# Mutations in a minibinder against a DUF559 domain-containing protein

The target was a DUF559 domain-containing protein from Micrococcales.

Target sequence: MSVPDALARMLSCRGPVDAIVAIDSALAGRLVTVEEIAARVRGPRQVGARLALRQADARSQSPIETVARLALMQAGLRVEPGVRIAGVGWVDLVVEGRVVVELDGFAYHSGRAEYREDRRRDRELVRQGYLVLRFTYEDVMRSPSMVVRAVQAVLTAQG

Starting binder sequence: QELSFEEELRQLIEQFSEIEGVTPELVPDDDGDLFLTIFLSSDDDDDDDDSSFIFYFPDDIPESPEARRQLRIIRAVLPFLR

Co-folded model of the target and the binder:
Amino acid sequence: MSVPDALARMLSCRGPVDAIVAIDSALAGRLVTVEEIAARVRGPRQVGARLALRQADARSQSPIETVARLALMQAGLRVEPGVRIAGVGWVDLVVEGRVVVELDGFAYHSGRAEYREDRRRDRELVRQGYLVLRFTYEDVMRSPSMVVRAVQAVLTAQG
Amino acid sequence: QELSFEEELRQLIEQFSEIEGVTPELVPDDDGDLFLTIFLSSDDDDDDDDSSFIFYFPDDIPESPEARRQLRIIRAVLPFLR
Repeated sequence: MSVPDALARMLSCRGPVDAIVAIDSALAGRLVTVEEIAARVRGPRQVGARLALRQADARSQSPIETVARLALMQAGLRVEPGVRIAGVGWVDLVVEGRVVVELDGFAYHSGRAEYREDRRRDRELVRQGYLVLRFTYEDVMRSPSMVVRAVQAVLTAQG
Repeated sequence: QELSFEEELRQLIEQFSEIEGVTPELVPDDDGDLFLTIFLSSDDDDDDDDSSFIFYFPDDIPESPEARRQLRIIRAVLPFLR
């Protein structure tokens, strides 16, 4: 079974989040194109699969990024993955152009040099007008709705 | 009725400290600016990996409009955690 065949089958047989996680990874790795997958989900029985495929985004390069992105999008929020911010570097997600969501799955408390760099990045993000939330892999995967509620709470306070 | 920035921040930190699984930490960085990090622990967590909300206050602008904006956001986080 080819990679495009397997991914198309996942869109039809599994929950859309699991399929999109796999698709985002395969797109980021250049193992497949959207066109190759789309060719395998044609016809009236595959409308759901085609709609799910439209949510795929190669800029989400890990499962945690895809899960968080999809949950926020489903809540009606505008999400930009893989954003470069001058003076900061790359951030995982920017929501509504105002909230930076960092998805630090493993190295959050690892060392003093990493801690100082995280603080430098956070300071610069806040200086530029961003709000910063940081979530662990476990919290995102266990409760994507918690991520959504946290982001909504800080966006509402902007009011 | 209007509290100073420091009084409001202290009051909020006390309220966060009362919530199970929530640990507020207010610490200076190497430059003397203040970070408020609100750590969220879960059941069976490793000590090394907590989600958090991160707020930053320059030591030279404690009563600025930006600091007041930060306080509004911190206050909005509180009911989410209860």

All structures and binding effects described here were predicted by computation, not measured in a laboratory.

## Step 1: S51R/R69N

Binder Ser51, in a loop, packed against target Phe135 and hydrogen-bonded to Asp139 and the Thr136 backbone; Arg69 had no steady contact. The S51R/R69N variant showed far poorer predicted binding. No reliable complex emerged, perhaps because arginine could not reproduce serine's short-range hydrogen bonds.

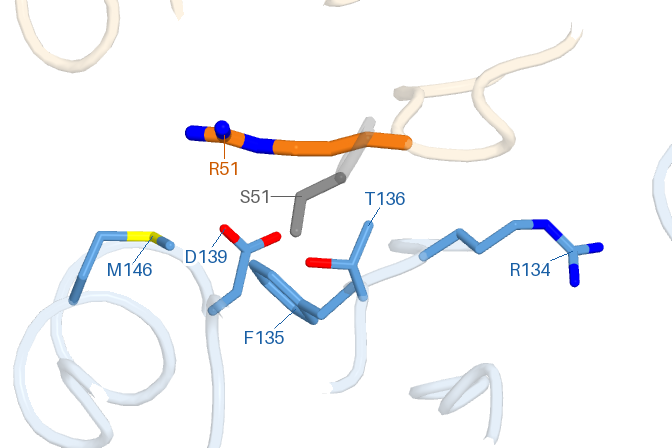
S51R near target Phe135, Thr136 and Asp139, with the old side chain gray, the new one orange and target residues blue. Dashes in these pictures mark polar contacts in a single prediction; only those that persist from model to model count as bonds in the text.

## Step 2: I54L/Y56I/R69L

In the binder's third strand, Ile54 lay against target Asp122 and Arg134 and paired with the Val132 backbone, while Tyr56 covered Arg123 and Val126. Arg69 had no stable partner. With these mutations, predicted affinity fell steeply. The binding mode became uncertain, possibly through loss of the aromatic ring and of a β-branched, strand-favoring residue at 54.

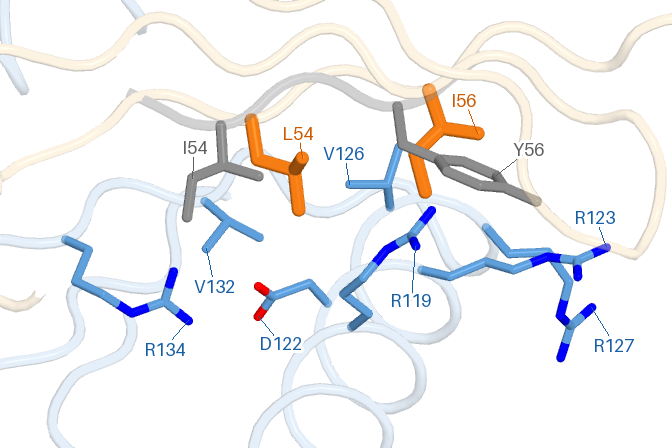
Y56I and I54L beside target Asp122, Arg123, Val126 and Val132.

## Step 3: S42D/S52D/Y56E

Binder Ser42 lacked a steady contact, Ser52 formed a backbone hydrogen bond with target Arg134, and Tyr56 rested on Arg123 and Val126. The mutations were expected to weaken binding greatly. No dependable pose was found; despite the nearby arginines, glutamate probably made a poor cover for nonpolar Val126.

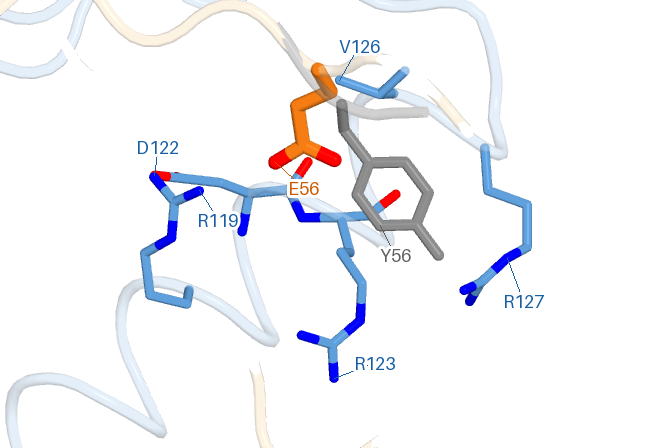
Y56E near target Arg123, Val126 and Arg127.

## Step 4: F35K/T37W/D45H

In the binder's second strand, Phe35 packed against target Arg119, Asp122 and Arg123, and Thr37 hydrogen-bonded to Arg119. Loop residue Asp45 had no steady partner. Against the running best, the variant was predicted to be much weaker. Its placement was unresolved. Lysine may have been repelled by the arginines, and tryptophan may have crowded them.

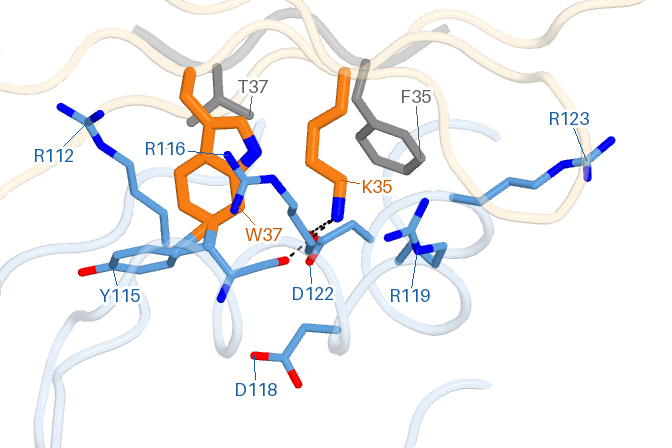
F35K and T37W near target Arg119, Asp122 and Arg123.

## Step 5: T37D/S42R

Binder Thr37 hydrogen-bonded to target Arg119, and loop residue Ser42 made no lasting contact. The T37D/S42R variant showed far better predicted binding and became the running best. Asp37 formed a salt bridge with Arg119. Arg42 formed another with target Asp139 and lay against Glu138, though close to the like charge of Arg142. Binder Phe80 also exchanged target Met146 for Ala153. Charge pairing probably drove the gain, but neither mutation was tested alone.

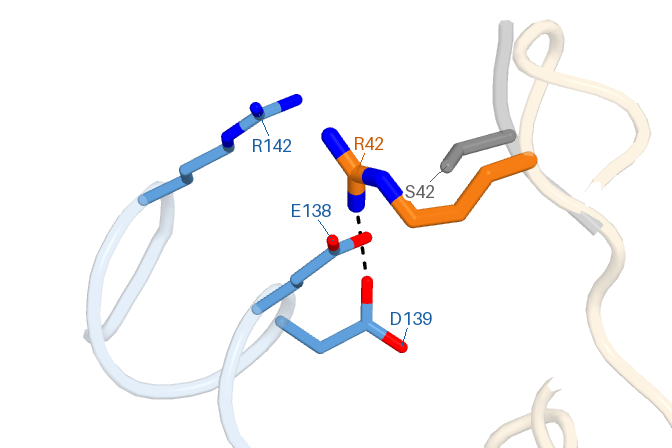
S42R beside target Glu138, Asp139 and Arg142.

## Step 6: D48M/Y56D

Binder Asp48 grazed target Phe106. Tyr56, still on Arg123 and Val126, now also hydrogen-bonded to Arg127. With D48M/Y56D, modelled affinity dropped sharply. No credible pose remained, consistent with aspartate being too small and polar to replace the ring.

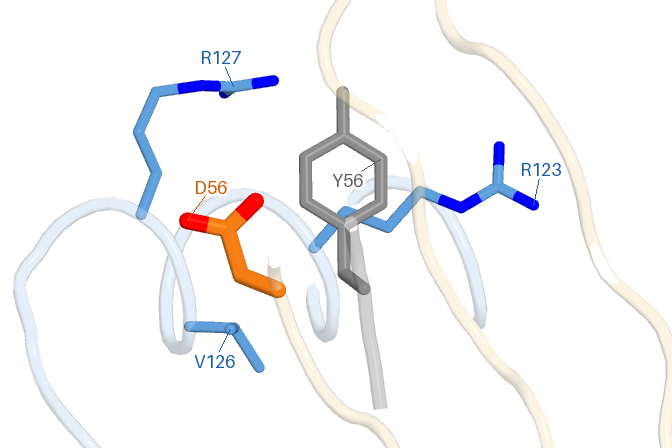
Y56D near target Arg123, Val126 and Arg127.

## Step 7: D29N/R69V

Binder Asp29, in the first strand, formed a salt bridge with target Arg123; Arg69, in the second helix, brushed Val126, Gly129, Leu131 and Gln158. The pair was expected to weaken binding substantially. Neither replacement held a steady contact. Neutralizing Asp29 was a plausible cause, although every variant so far that replaced Arg69 had also fared badly.

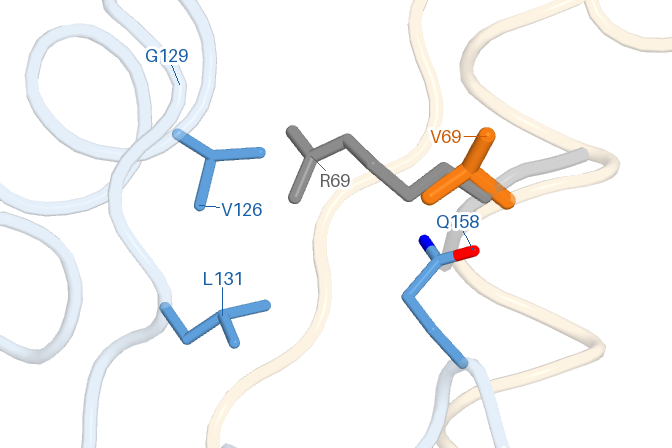
R69V near target Val126, Gly129, Leu131 and Gln158.

## Step 8: D29E/F35W/Y56D

Binder Asp29, Phe35 and Tyr56 all met target Arg123, the first through charge and the others through packing. Relative to the running best, computed binding was far weaker. The complex was poorly defined. The first two mutations preserved charge and aromaticity, making the repeated loss of the ring at 56 a likely contributor.

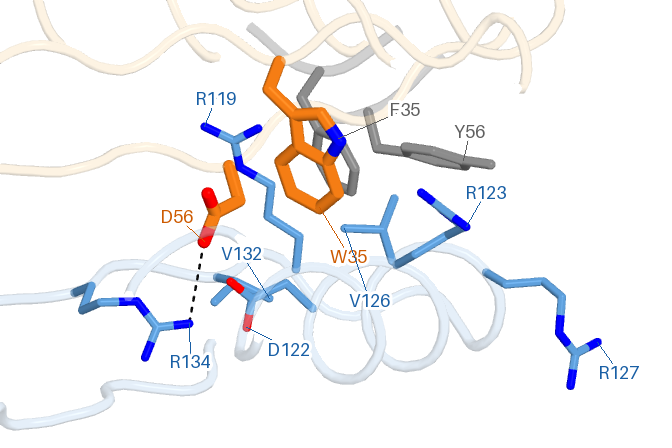
F35W and Y56D near target Arg119, Asp122, Arg123 and Val126.

## Step 9: D46Q/I54V/A76I

Binder Asp46 had no steady partner, Ile54 contacted target Asp122, Val132 and Arg134, and Ala76 touched Ala157. This variant showed poorer predicted binding. Val54 retained the backbone pairing but lost Arg134, suggesting that isoleucine's extra carbon was useful. Ile76 still reached only Ala157 and Gln46 found no partner, while binder Asp48 gained contact with target His109.

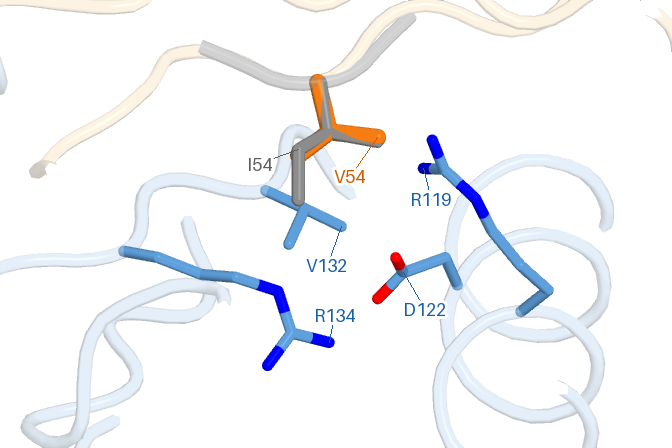
I54V beside target Asp122, Val132 and Arg134.

## Step 10: R42N/Q70L

Binder Arg42 engaged target Glu138 and Asp139, while helical Gln70 lightly touched Val126 and Leu131. Where R42N/Q70L was made, predicted affinity fell markedly. Asn42 only grazed Asp139, and Leu70 only Leu131. The missing salt bridge probably contributed, with little new packing to offset it.

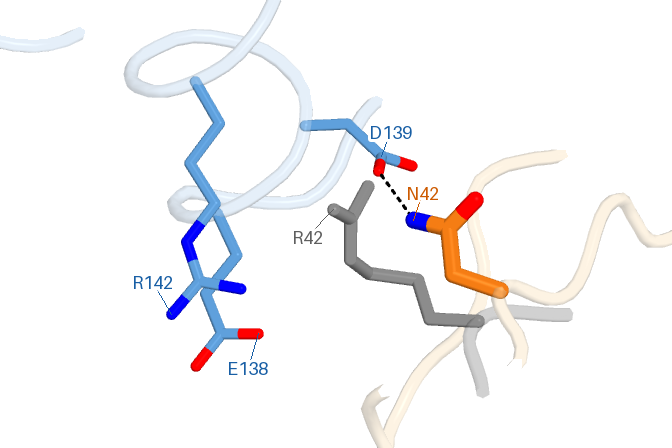
R42N near target Glu138, Asp139 and Arg142.

## Step 11: D48E/Y56W/Q70L

Binder Tyr56 packed against target Arg123 and Val126 and hydrogen-bonded to Arg127; Asp48 and Gln70 made only glancing contacts. The combination was expected to weaken binding. Trp56 packed against all three residues without the hydrogen bond, Glu48 brushed target Glu138, and Leu70 had no steady contact. Binder Asp30 gained a salt bridge with target Arg116, and Phe80 regained Met146. These mixed changes did not clearly explain the decline.

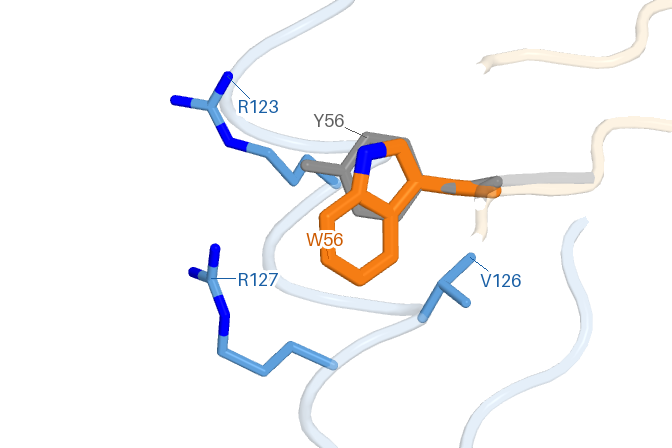
Y56W beside target Arg123, Val126 and Arg127.

## Step 12: R69N/Q70W

Binder Arg69 and Gln70 both skimmed target Val126 and Leu131, with Arg69 also reaching Gly129 and Gln158. Compared with the running best, the variant was modelled as much weaker. It had no reliable pose. Such light contacts hardly explained this, though long polar side chains may suit this edge of the interface.

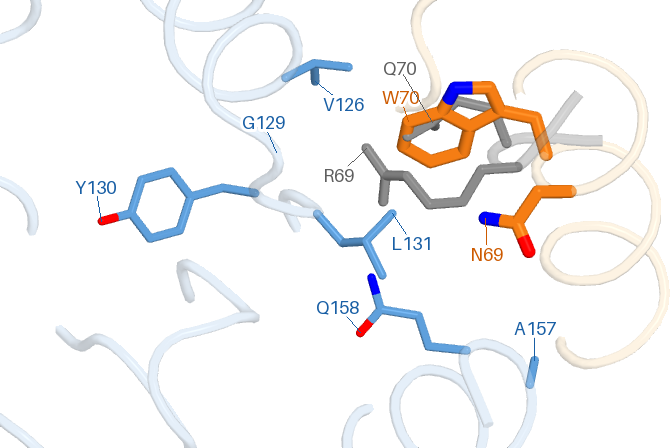
Q70W and R69N near target Val126, Leu131 and Gln158.

## Step 13: L40H/F80L

Binder Leu40 grazed target Met146, and Phe80 lay across helical Arg149, Ala150 and Ala153. The L40H/F80L variant showed far poorer predicted binding. His40 had no steady contact, and Leu80 kept only Ala150. Binder Ser51 also lost both hydrogen bonds, and Phe53 lost target Val154, suggesting that reduced nonpolar packing had unsettled the neighboring interface.

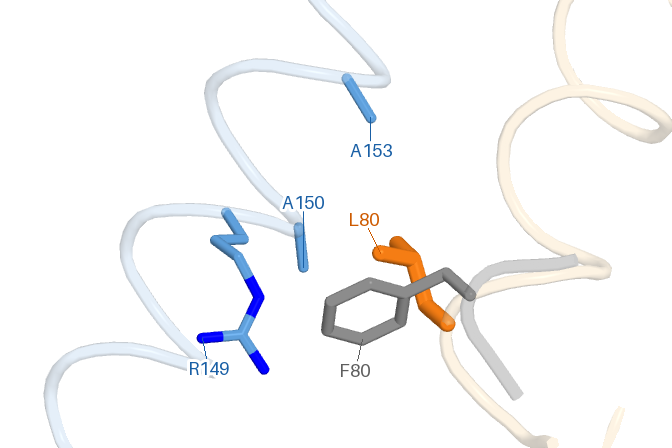
F80L near target Arg149, Ala150 and Ala153, with the old binder laid onto the new pose.

## Step 14: F35Y/Q70Y/I73D

Binder Phe35 rested on target Arg119, Asp122 and Arg123, Gln70 was peripheral, and Ile73 sat against Leu131, Val154 and Ala157. With these mutations, computed affinity dropped steeply. No convincing complex formed in the model, plausibly because aspartate put a charge into a hydrophobic patch.

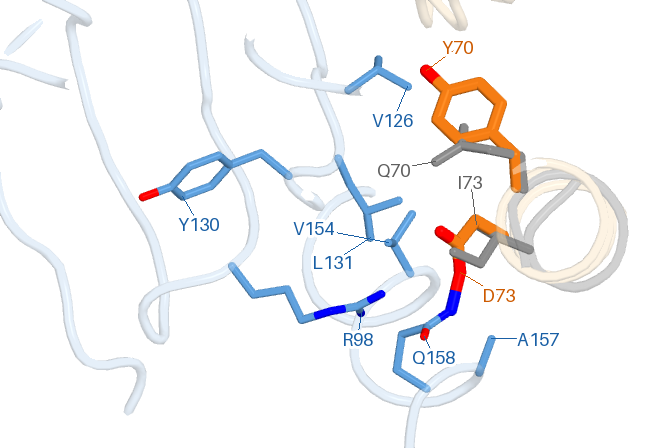
I73D and Q70Y near target Leu131, Val154 and Ala157.

## Step 15: R10D/S51A

Binder Arg10, in the first helix, had no steady contact, whereas Ser51 hydrogen-bonded to target Thr136 and Asp139. The pair was expected to weaken binding greatly. The pose was again uncertain. Alanine, like arginine earlier, removed the hydroxyl at 51, a likely cause, although the charge reversal at 10 could have affected the binder's fold.

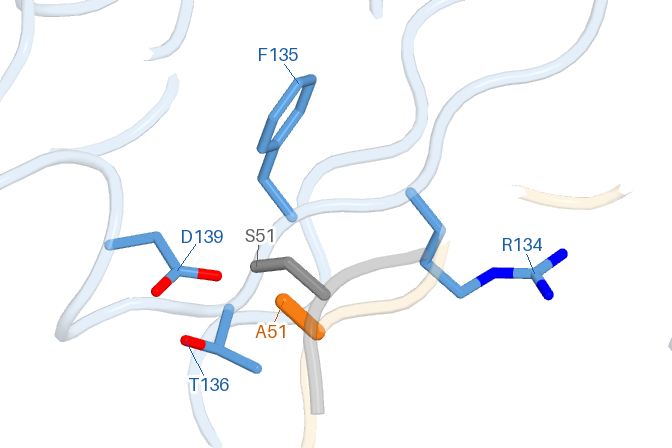
S51A near target Phe135, Thr136 and Asp139.

## Step 16: V27M/R42N/F80L

Binder Val27 grazed target Tyr115, Arg42 paired with Asp139, and Phe80 covered Arg149, Ala150 and Ala153. Against the running best, predicted binding was weaker. Met27 brushed Tyr115 and Arg119, Asn42 lost the salt bridge, and Leu80 lost Ala153. Methionine's light contacts apparently could not compensate.

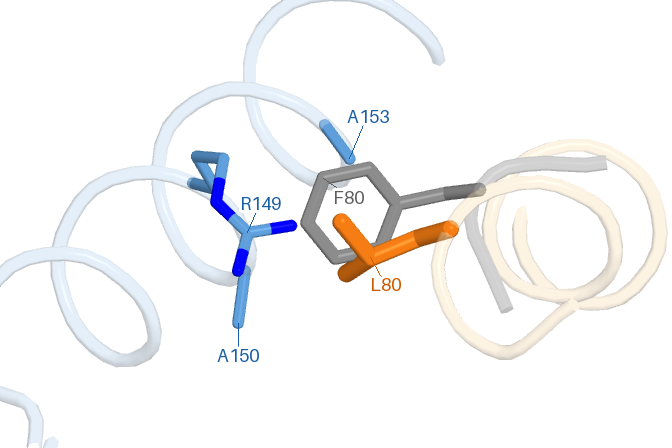
F80L beside target Arg149, Ala150 and Ala153.

## Step 17: F35Y/F53Y/I54Q

Binder Phe53 packed against target Leu133, Ala150 and Val154, while Phe35 and Ile54 both met Asp122 and nearby residues. This variant showed much poorer predicted binding. It could not be placed reliably. All three mutations added polarity, and a hydroxyl at 53 may have been especially costly in nonpolar surroundings.

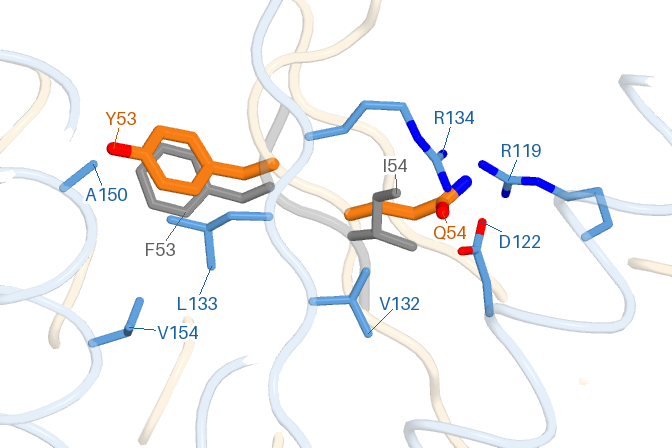
F53Y and I54Q near target Asp122, Val132, Leu133 and Val154, with the variant laid onto the earlier design's pose.

## Step 18: S52Q/Y56W/P79D

Binder Ser52 paired with the backbone of target Arg134, Tyr56 contacted Arg123, Val126 and Arg127, and Pro79 had no steady partner. Where these mutations were made, predicted affinity climbed, giving a new running best. Gln52 kept the backbone bond, Trp56 packed against Arg123 and Val126, and Asp79 made no steady contact. The contacts did not explain the gain, and Y56W had accompanied a decline in step 11. Removing proline may have steadied the binder's second helix.

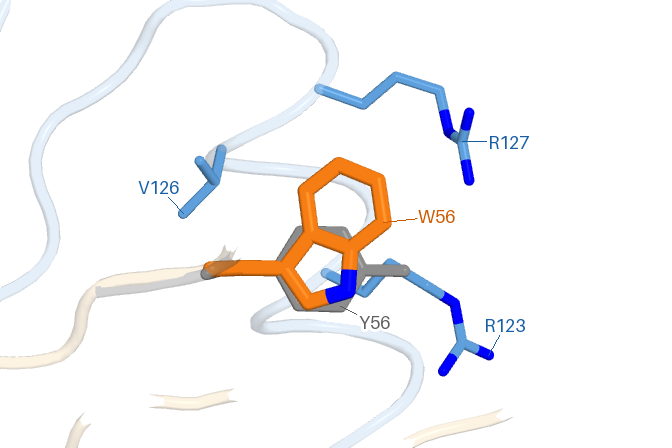
Y56W alongside target Arg123, Val126 and Arg127.

## The final design

The best design overall carried T37D/S42R/S52Q/Y56W/P79D and was predicted to bind far better than the start, with a confidently modelled interface. In this complex, binder Arg42 lay against target Met146 instead of pairing with Asp139, so that salt bridge appeared dispensable here. Binder Arg72 hydrogen-bonded to the backbone of target Ala157, and binder Asp49 sat near the like charge of target Asp104.

Final binder sequence: QELSFEEELRQLIEQFSEIEGVTPELVPDDDGDLFLDIFLSRDDDDDDDDSQFIFWFPDDIPESPEARRQLRIIRAVLDFLR

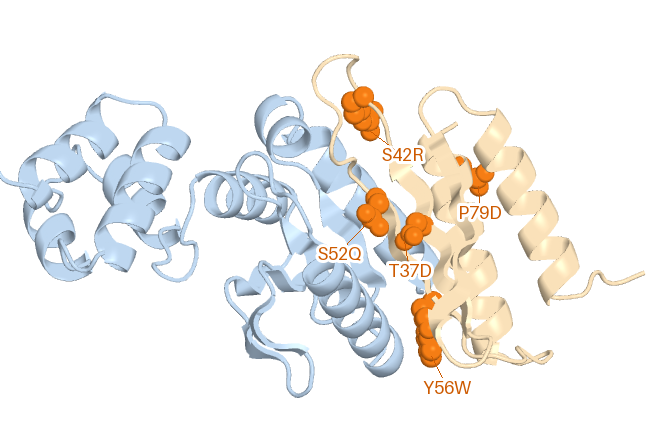
The final complex, with the target pale blue, the binder pale orange and side chains differing from the start as orange spheres.

## What the target wants from a binder

The predictions favored a binder strand pairing through positions 52 and 54 with the backbone of target Arg134 and Val132, with isoleucine at 54 and a small hydroxyl side chain at 51 for Thr136 and Asp139. Binder Phe53, Ile73 and Phe80 supplied nonpolar cover for target Leu131, Leu133, Ala150, Ala153, Val154 and Ala157. Target Arg119 and Arg123 suited aspartates at binder 37 and 29, flanked by phenylalanine at 35 and tyrosine or tryptophan at 56. Arginine was preferred at binder 42 and 69, for less certain reasons.

The predictions disfavored nonaromatic residues at 56, polar groups at 53, 54 or 73, a smaller side chain at 80, and loss of the Ser51 hydroxyl or Asp29 charge. Because mutations were always combined, each single-position preference remained an inference.